# Substitutions in a minibinder against Mu-like prophage FluMu protein gp41

The target was Mu-like prophage FluMu protein gp41 from Rhodospirillales.

Target sequence: MEHPEKIEGKDGTGLKVGDVHYDTVIMRQLNAAEVSQAAQAGERLVFAPARDGGDPIPLLVQSPAKVTEERICRMVARLEAGGGQSHPGPLNTAFLKELSSRDYDALIAAAELIDAAAANVITGVDKRGRDPGADGDD

Starting binder: DEEEVVIDLDALVARAASGEEESSSSSILERLIDALAMARKKASSNAPILIKFNFKALTALVEALRQ

Computed backbone of the complex, before any changes:
């Protein structure tokens, strides 16, 4: 790995990574494995003391904010700049921490919109009904 | 060699914000649903479907969704 690039926020206009200003985001829907990875990244296994002195009780402690960050990082296929440069995804959370709060809220909103839309496209698979007159019987 | 199918979210947001329809945040969602469905029909089975937006333009999306 080369020397890590600097990541700096630009108020209201994206991120500067190294000398390149990225203001455009290319996102995609996650597959099931990626959703699981994000969920796992936002949880920790904690062992709580048992009241009766028995074996410690395993508990999964999850941070919804962390899960959201990890999902968003994975949803970014790349960042793009006006000069045609791109920064490949997935991102890590250091990128999100450098965004302005307004840009981060926009990114969250975009991610939620994409997920909601994708969930609804599945219903379009059955637009003709199940038993139309069969015409491919040749 | 696969071509990406890229949906321009900024354009969808701009059309919803123009007031040419009974505008609400749900119209952006409906437009994206339609765009995704069309992209899946257009794309080869291996082609990625991507959604593009600019941070500056997306501020309008956030404000529309908060209404």
């Amino acid at each position: 790995m080369e020397h890590p690039e600097k990541i700096e926020g630009k108020d209201g206009t994206g991120l500067k990574v190294g000398d390149v200003h990225y203001d455009t985001v290319i996102m995609r829907q996650l597959n099931a494995a990626e959703v699981s990875q994000a969920a796992q990244a936002g949880e920790r296994l904690v062992f709580a003391p048992a009241r009766d002195g028995g074996d410690p009780i395993p508990l999964l402690v999850q941070s919804p904010a962390k899960v959201t960050e990890e999902r968003i990082c994975r949803m970014v296929a790349r960042l793009e700049a006006g000069g045609g440069q791109s920064h490949p995804g997935p991102l890590n959370t250091a990128f999100l921490k450098e965004l302005s709060s307004r840009d981060y809220d926009a990114l969250i909103a975009a991610a939620e919109l994409i997920d909601a839309a994708a969930a609804n496209v599945i219903t379009g698979v059955d637009k003709r009904g199940r038993d139309p007159g069969a015409d491919g019987d040749d | 060699d696969e071509e990406e199918v890229v949906i321009d979210l900024d354009a969808l947001v701009a059309r919803a914000a123009s007031g040419e329809e009974e505008s609400s945040s749900s119209s952006i969602l409906e437009r994206l649903i339609d765009a995704l469905a069309m992209a899946r029909k257009k794309a080869s089975s291996n082609a990625p479907i991507l959604i593009k937006f600019n941070f500056k333009a997306l501020t309008a999306l956030v404000e529309a969704l908060r209404q």

All structures and binding outcomes here were predicted by computation, and none was measured.

## The paired strand and its surroundings

Step 1 combined p.Leu50Ala, p.Asn54Ala and p.Phe55Ile. Binder Leu50 had touched target Ile26, Asn54 had hydrogen-bonded to target Asp23 and Thr24, and Phe55 had nestled among target Gly14, Asp23, Val25, Leu99, Asp103 and Leu107. Predicted binding was far weaker than in the reference, the best design so far. The variant could not be placed reliably, perhaps because packing and hydrogen bonding were stripped together.

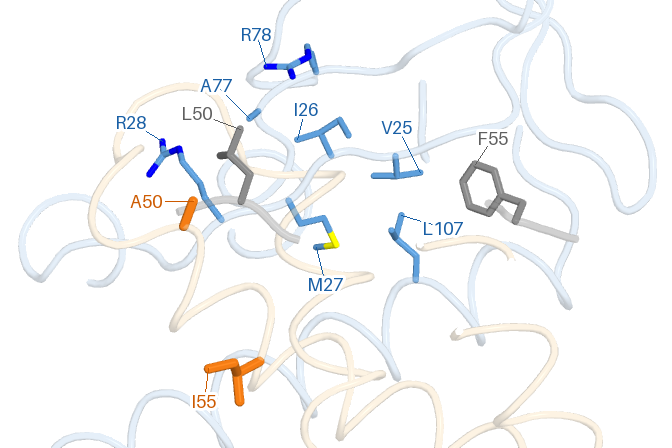
Binder p.Phe55Ile and p.Leu50Ala, overlaid on the earlier pose near target Val25, Ile26 and Leu107, with old side chains gray, new ones orange and target residues blue. Here and below, any dashes link polar atoms that lie close in one sampled model; the description keeps to bonds found in a majority of the models.

Step 2 made p.Ile51Leu and p.Lys52Glu. Binder Ile51 had paired with the backbone of target Met27 and touched Ile114, while Lys52 had lain across target Thr24 and Ile26. Predicted binding moved downward. Those contacts survived, but the glutamate sat near target Glu80, suggesting charge repulsion.

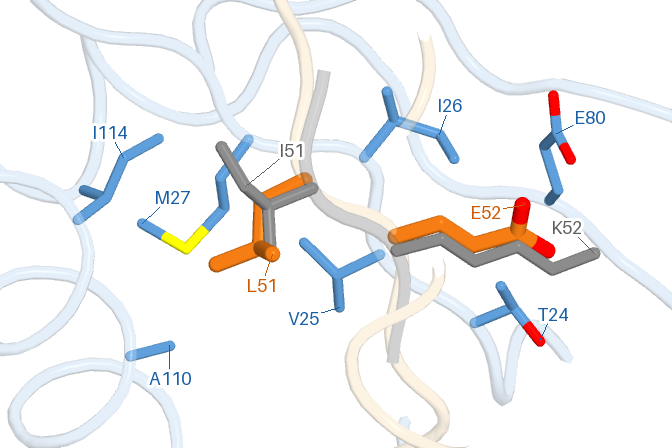
Binder p.Ile51Leu and p.Lys52Glu near target Ile26, Glu80 and Ile114.

Step 3 introduced p.Arg40Trp, in helix 2 against target Val121, and p.Ile51Tyr, beside target Met27 and Ile114. The binder was predicted to hold less tightly. Tryptophan added target Gln29 and Ala118, tyrosine kept the old partners, and helix 2 rearranged its contacts. The bulky rings may have fitted poorly.

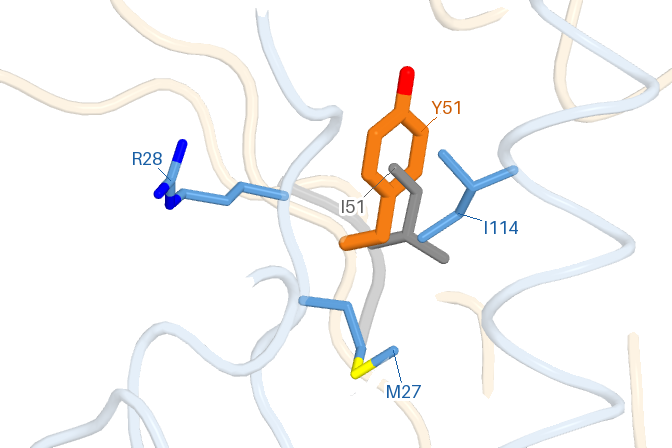
Binder p.Ile51Tyr with target Met27, Arg28 and Ile114.

Step 4 paired p.Leu36Ser with p.Leu50Phe, replacing leucines that had covered target Ala117 and Ala118, and target Ile26, respectively. The pair hurt predicted binding. Phenylalanine reached further, to target Arg28 and Ala77, but serine only grazed target Val121. Lost hydrophobic packing from helix 2 plausibly outweighed the gain.

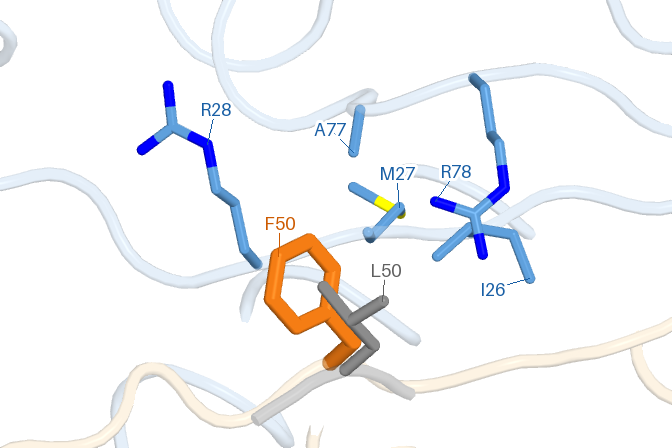
Binder p.Leu50Phe near target Ile26, Arg28 and Ala77.

## Helix 3 and the adjoining strand

Step 5 made p.Phe53Tyr and p.Leu58Ser. Binder Phe53 had occupied a pocket of target Val25, Met27, Leu107 and Ala110, and Leu58 had rested on target Ala106. Predicted binding was about as strong as in the reference. Tyrosine kept the pocket and hydrogen-bonded to the target Leu107 backbone, possibly offsetting serine's faint contact with Ala106.

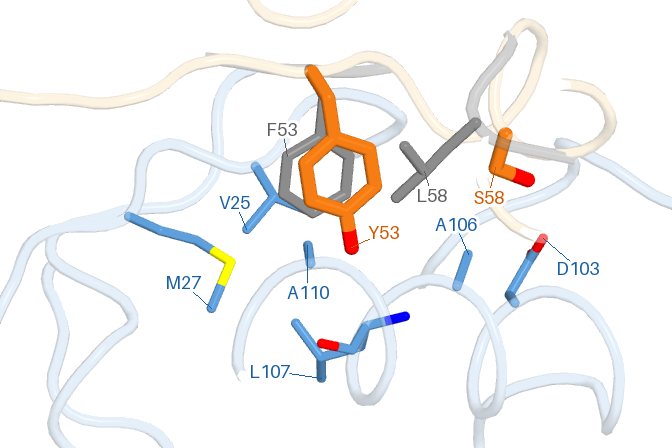
Binder p.Phe53Tyr and p.Leu58Ser near target Ala106, Leu107 and Ala110.

Step 6 combined p.Lys41Arg, p.Leu58Met and p.Ala60Arg. Of the old residues, only Leu58 had steadily touched the target, at Ala106. Predicted binding moved upward, and this variant became the reference. Methionine spanned target Ala106 and Ala110, while neither arginine made lasting contact. A longer, flexible chain may have suited this shallow alanine surface, although its effect was not isolated.

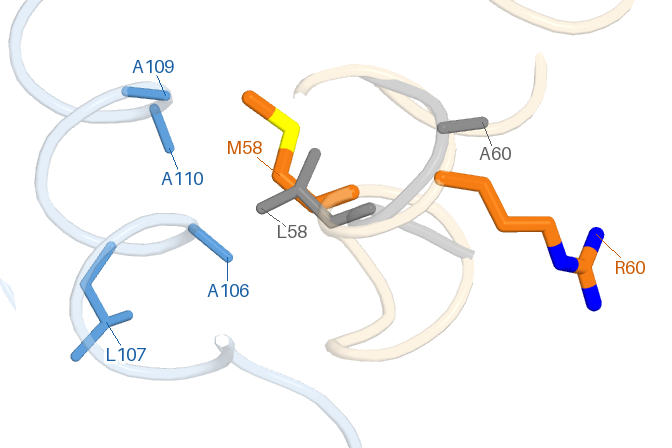
Binder p.Leu58Met and p.Ala60Arg near target Ala106 and Ala110.

Step 7 introduced p.Pro48Glu, at a loop position without steady target contact, and p.Leu50Val, over target Ile26. The binder was expected to hold about as tightly. Glutamate formed a salt bridge with target Arg28, and valine still touched Ile26. An exposed charge pair may have gained little over contact with water.

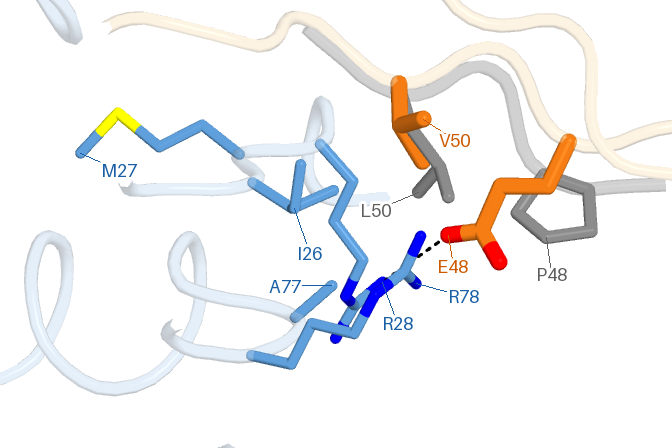
Binder p.Leu50Val and p.Pro48Glu near target Ile26 and Arg28.

Step 8 made p.Met58Val and p.Glu63Tyr. Binder Met58 had covered target Ala106 and Ala110, and Glu63 had brushed target Arg102. These substitutions hurt predicted binding. Neither replacement kept a steady contact; valine was probably too short, and it also favors helices less than methionine.

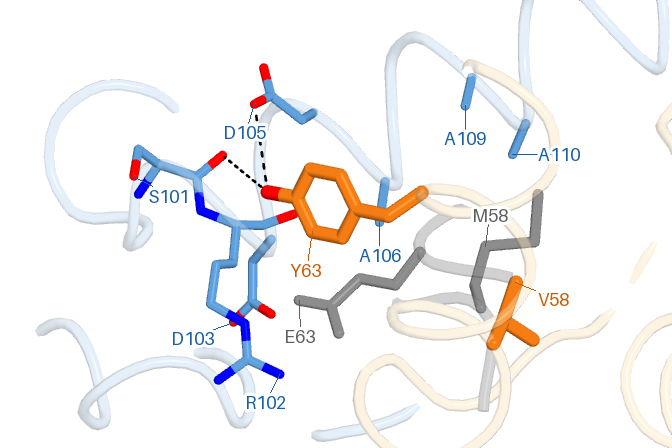
Binder p.Met58Val and p.Glu63Tyr near target Arg102, Ala106 and Ala110.

## Helix 2 and the strand-to-helix junction

Step 9 combined p.Leu36Ala, p.Arg41Lys and p.Glu63Gln. Binder Leu36 had packed against target Ala117, Ala118 and Val121, Arg41 had lacked a steady partner, and Glu63 had skimmed target Arg102. Predicted binding was weaker than in the reference. Alanine scarcely reached Val121, while the other positions changed little. As in step 4, shortening Leu36 was the likely cost.

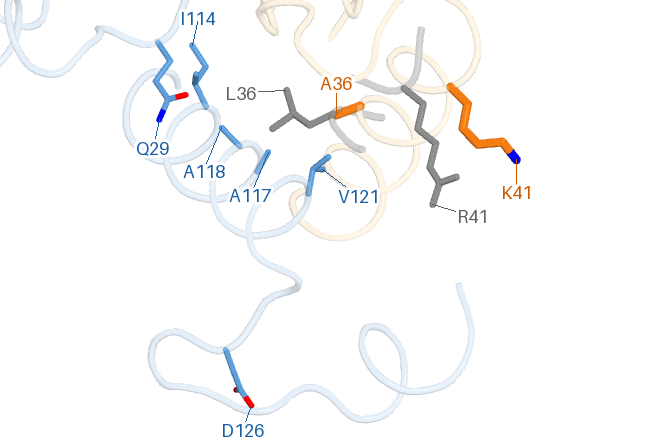
Binder p.Leu36Ala and p.Arg41Lys near target Ala117, Ala118 and Val121.

Step 10 made p.Asp34Glu, p.Leu50Ala and p.Phe55Tyr. Binder Asp34 had grazed target Arg128, Leu50 had covered target Ile26, and Phe55 had filled the site around target Val25 and Leu107. The predicted direction was downward. Glutamate found no partner, alanine traded Ile26 for target Arg28, and tyrosine kept the ring's contacts. Uncovering Ile26 or burying a hydroxyl could have been responsible.

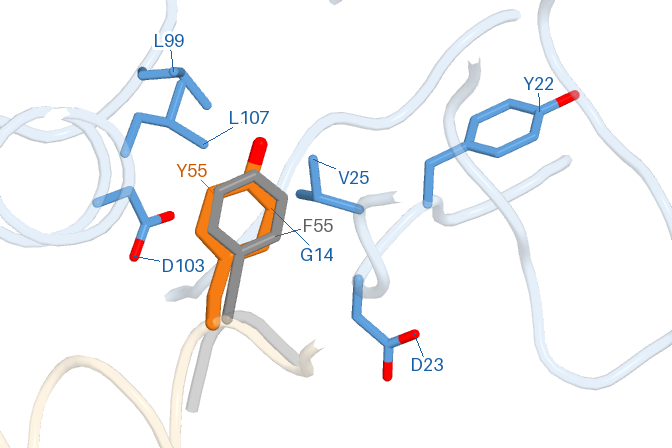
Binder p.Phe55Tyr among target Gly14, Val25, Leu99 and Leu107.

Step 11 paired p.Ala37Val, at the edge of target Val121, with p.Lys52Glu, over target Thr24 and Ile26. The binder was predicted to hold less tightly. Valine packed against target Ala117, Asn120 and Val121, but glutamate again approached target Glu80. The recurrence supported repulsion as a cause.

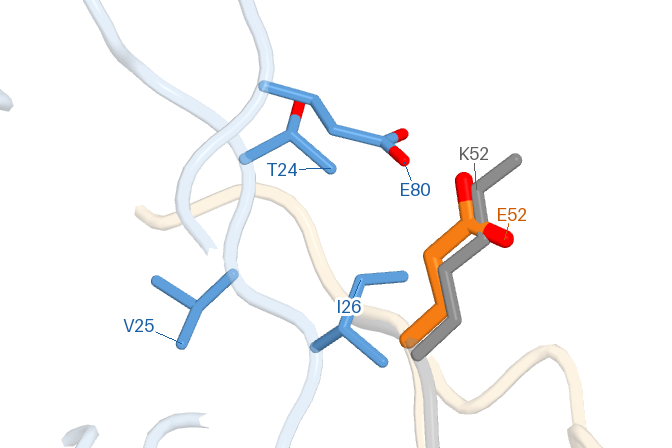
Binder p.Lys52Glu with target Thr24, Ile26 and Glu80.

Step 12 combined p.Asn54Pro, p.Phe55Tyr and p.Thr59Ala. Binder Asn54 had hydrogen-bonded to the target Asp23 backbone, Phe55 had reached target Leu107, and Thr59 had touched target Arg102. The combination hurt predicted binding severely. Proline lost the hydrogen bond, tyrosine lost Leu107, and alanine hardly met Arg102. Rigid proline may have distorted the junction of strand and helix.

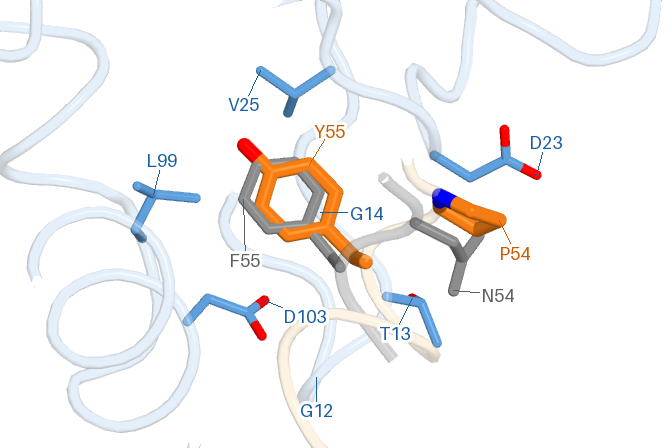
Binder p.Phe55Tyr and p.Asn54Pro near target Gly14, Asp23 and Val25.

## The strand faces and outer contacts

Step 13 introduced p.Arg41Tyr, p.Lys52Met and p.Glu63Trp. Binder Arg41 had made no steady contact, Lys52 had crossed target Thr24 and Ile26, and Glu63 had brushed target Arg102. Predicted binding was weaker than in the reference. Methionine preserved the packing, and neither aromatic residue engaged the target. Losing positive charge near target Glu80 may have mattered, but the contacts gave no clear explanation.

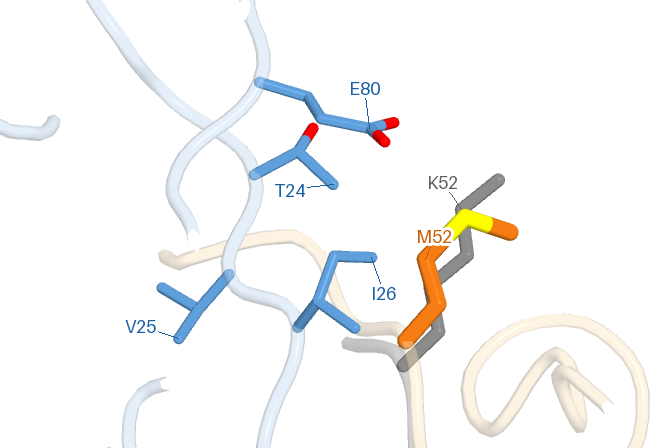
Binder p.Lys52Met near target Thr24, Ile26 and Glu80.

Step 14 made p.Glu4Met and p.Leu32Val. Binder Glu4 had formed a salt bridge with target Arg78, and Leu32 had touched target Leu113 and Ala117. Predicted binding went down. Methionine found no partner and valine retained only Leu113, so either loss could have contributed.

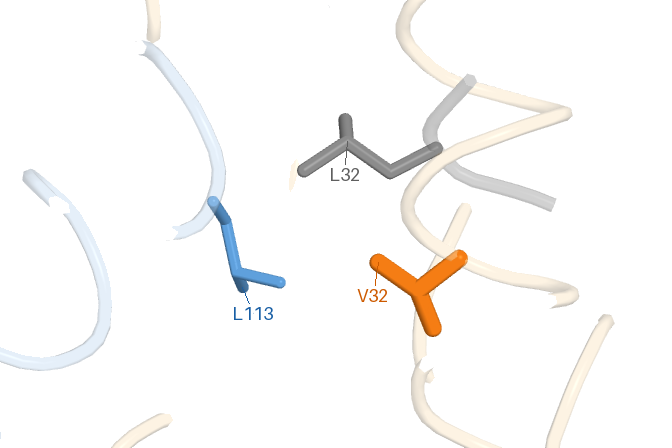
Binder p.Leu32Val beside target Leu113, with the old binder overlaid on the new pose.

Step 15 combined p.Leu9Ile, p.Lys52Arg and p.Phe53Lys. Binder Leu9 had touched target Leu113, Lys52 had covered target Thr24 and Ile26, and Phe53 had filled the pocket by target Met27 and Leu107. The binder was expected to hold far less tightly. Isoleucine lost contact, arginine gained a salt bridge to target Glu80, and Lys53 kept only the backbone bond to target Val25. Emptying the hydrophobic pocket probably dominated.

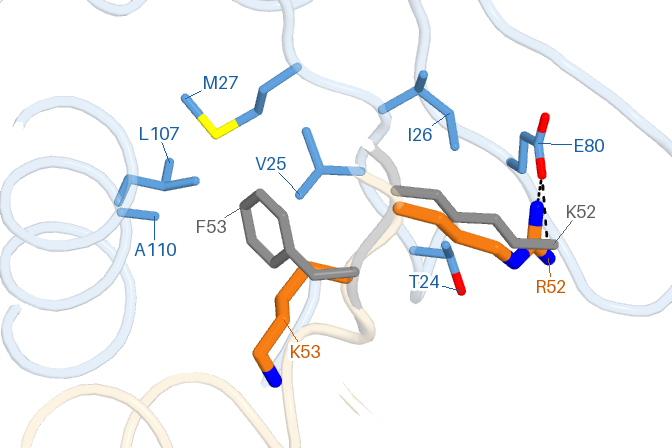
Binder p.Phe53Lys and p.Lys52Arg near target Val25, Met27, Glu80 and Leu107.

Step 16 paired p.Asp34Ser, at the fringe of target Arg128, with p.Phe55Leu, in the site around target Val25 and Leu107. The pair left predicted binding essentially unchanged. Serine made no steady contact, while leucine touched target Leu15, Val25 and Leu107 and kept the backbone bond to Asp23. An aromatic ring was apparently dispensable there.

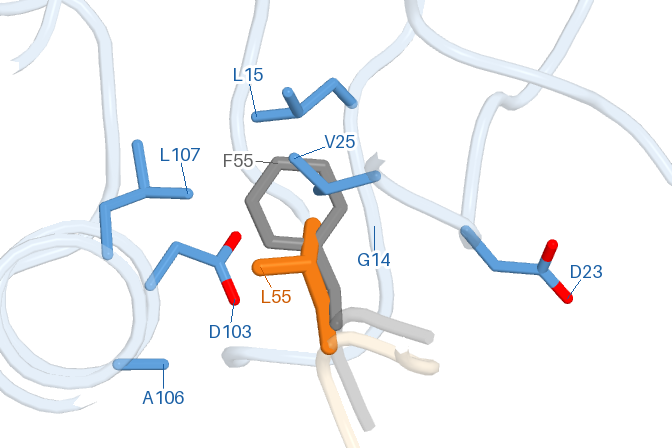
Binder p.Phe55Leu among target Leu15, Val25 and Leu107.

Step 17 made p.Ala17Arg, at a helix 1 position without steady target contact, and p.Arg40Met, against target Val121. Predicted binding was stronger than in the reference, and both substitutions were kept. Arg17 stayed off the target, Met40 packed against target Gln29, Ala117 and Ala118, and binder Ile33 and Leu36 gained target Leu113. An uncharged, flexible chain may have seated helix 2 better, though neither substitution was tested alone.

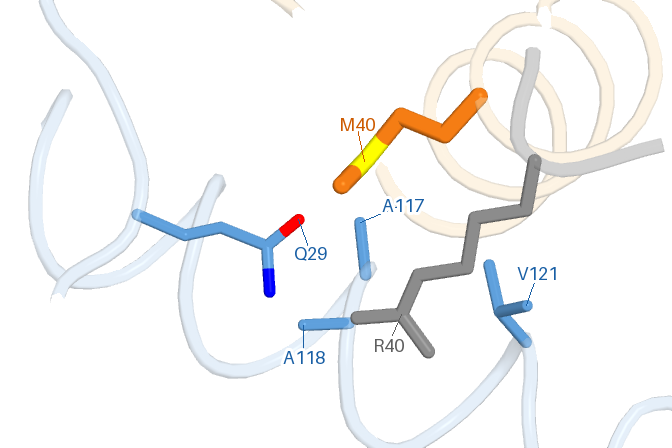
Binder p.Arg40Met near target Gln29, Ala117 and Ala118, with the old binder overlaid on the new pose.

## The assembled interface

The step 17 design was the best overall, with a confidently predicted interface and better predicted binding than the start. It carried p.Ala17Arg, p.Arg40Met, p.Lys41Arg, p.Leu58Met and p.Ala60Arg.

Final binder: DEEEVVIDLDALVARARSGEEESSSSSILERLIDALAMAMRKASSNAPILIKFNFKAMTRLVEALRQ

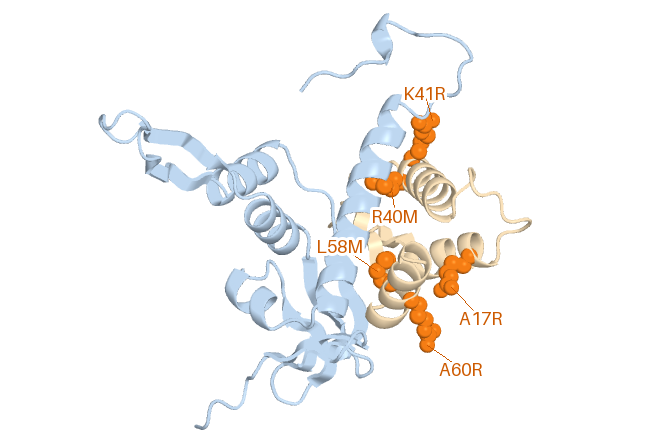
The final complex, with the target pale blue, the binder pale orange and side chains differing from the start as orange spheres.

The predictions favored a binder strand paired with target Asp23, Val25 and Met27, flanked by helices covering the target's alanine-rich surface. On the binder, they favored an aromatic residue at 53, phenylalanine or leucine at 55, isoleucine at 51, and leucine or valine at 50. Lysine at 52 suited the neighborhood of target Glu80, and asparagine at 54 supplied a hydrogen bond to target Asp23. In the helices, the preferred designs had leucine at 32 and 36 and flexible methionine at 40 and 58, with Glu4 in a loop pairing with target Arg78.

The predictions disfavored negative charge at binder position 52, lysine at 53, proline at 54 and small residues at 36. Because every step combined substitutions, these preferences remained inferences, and added contacts alone did not reliably improve predicted binding.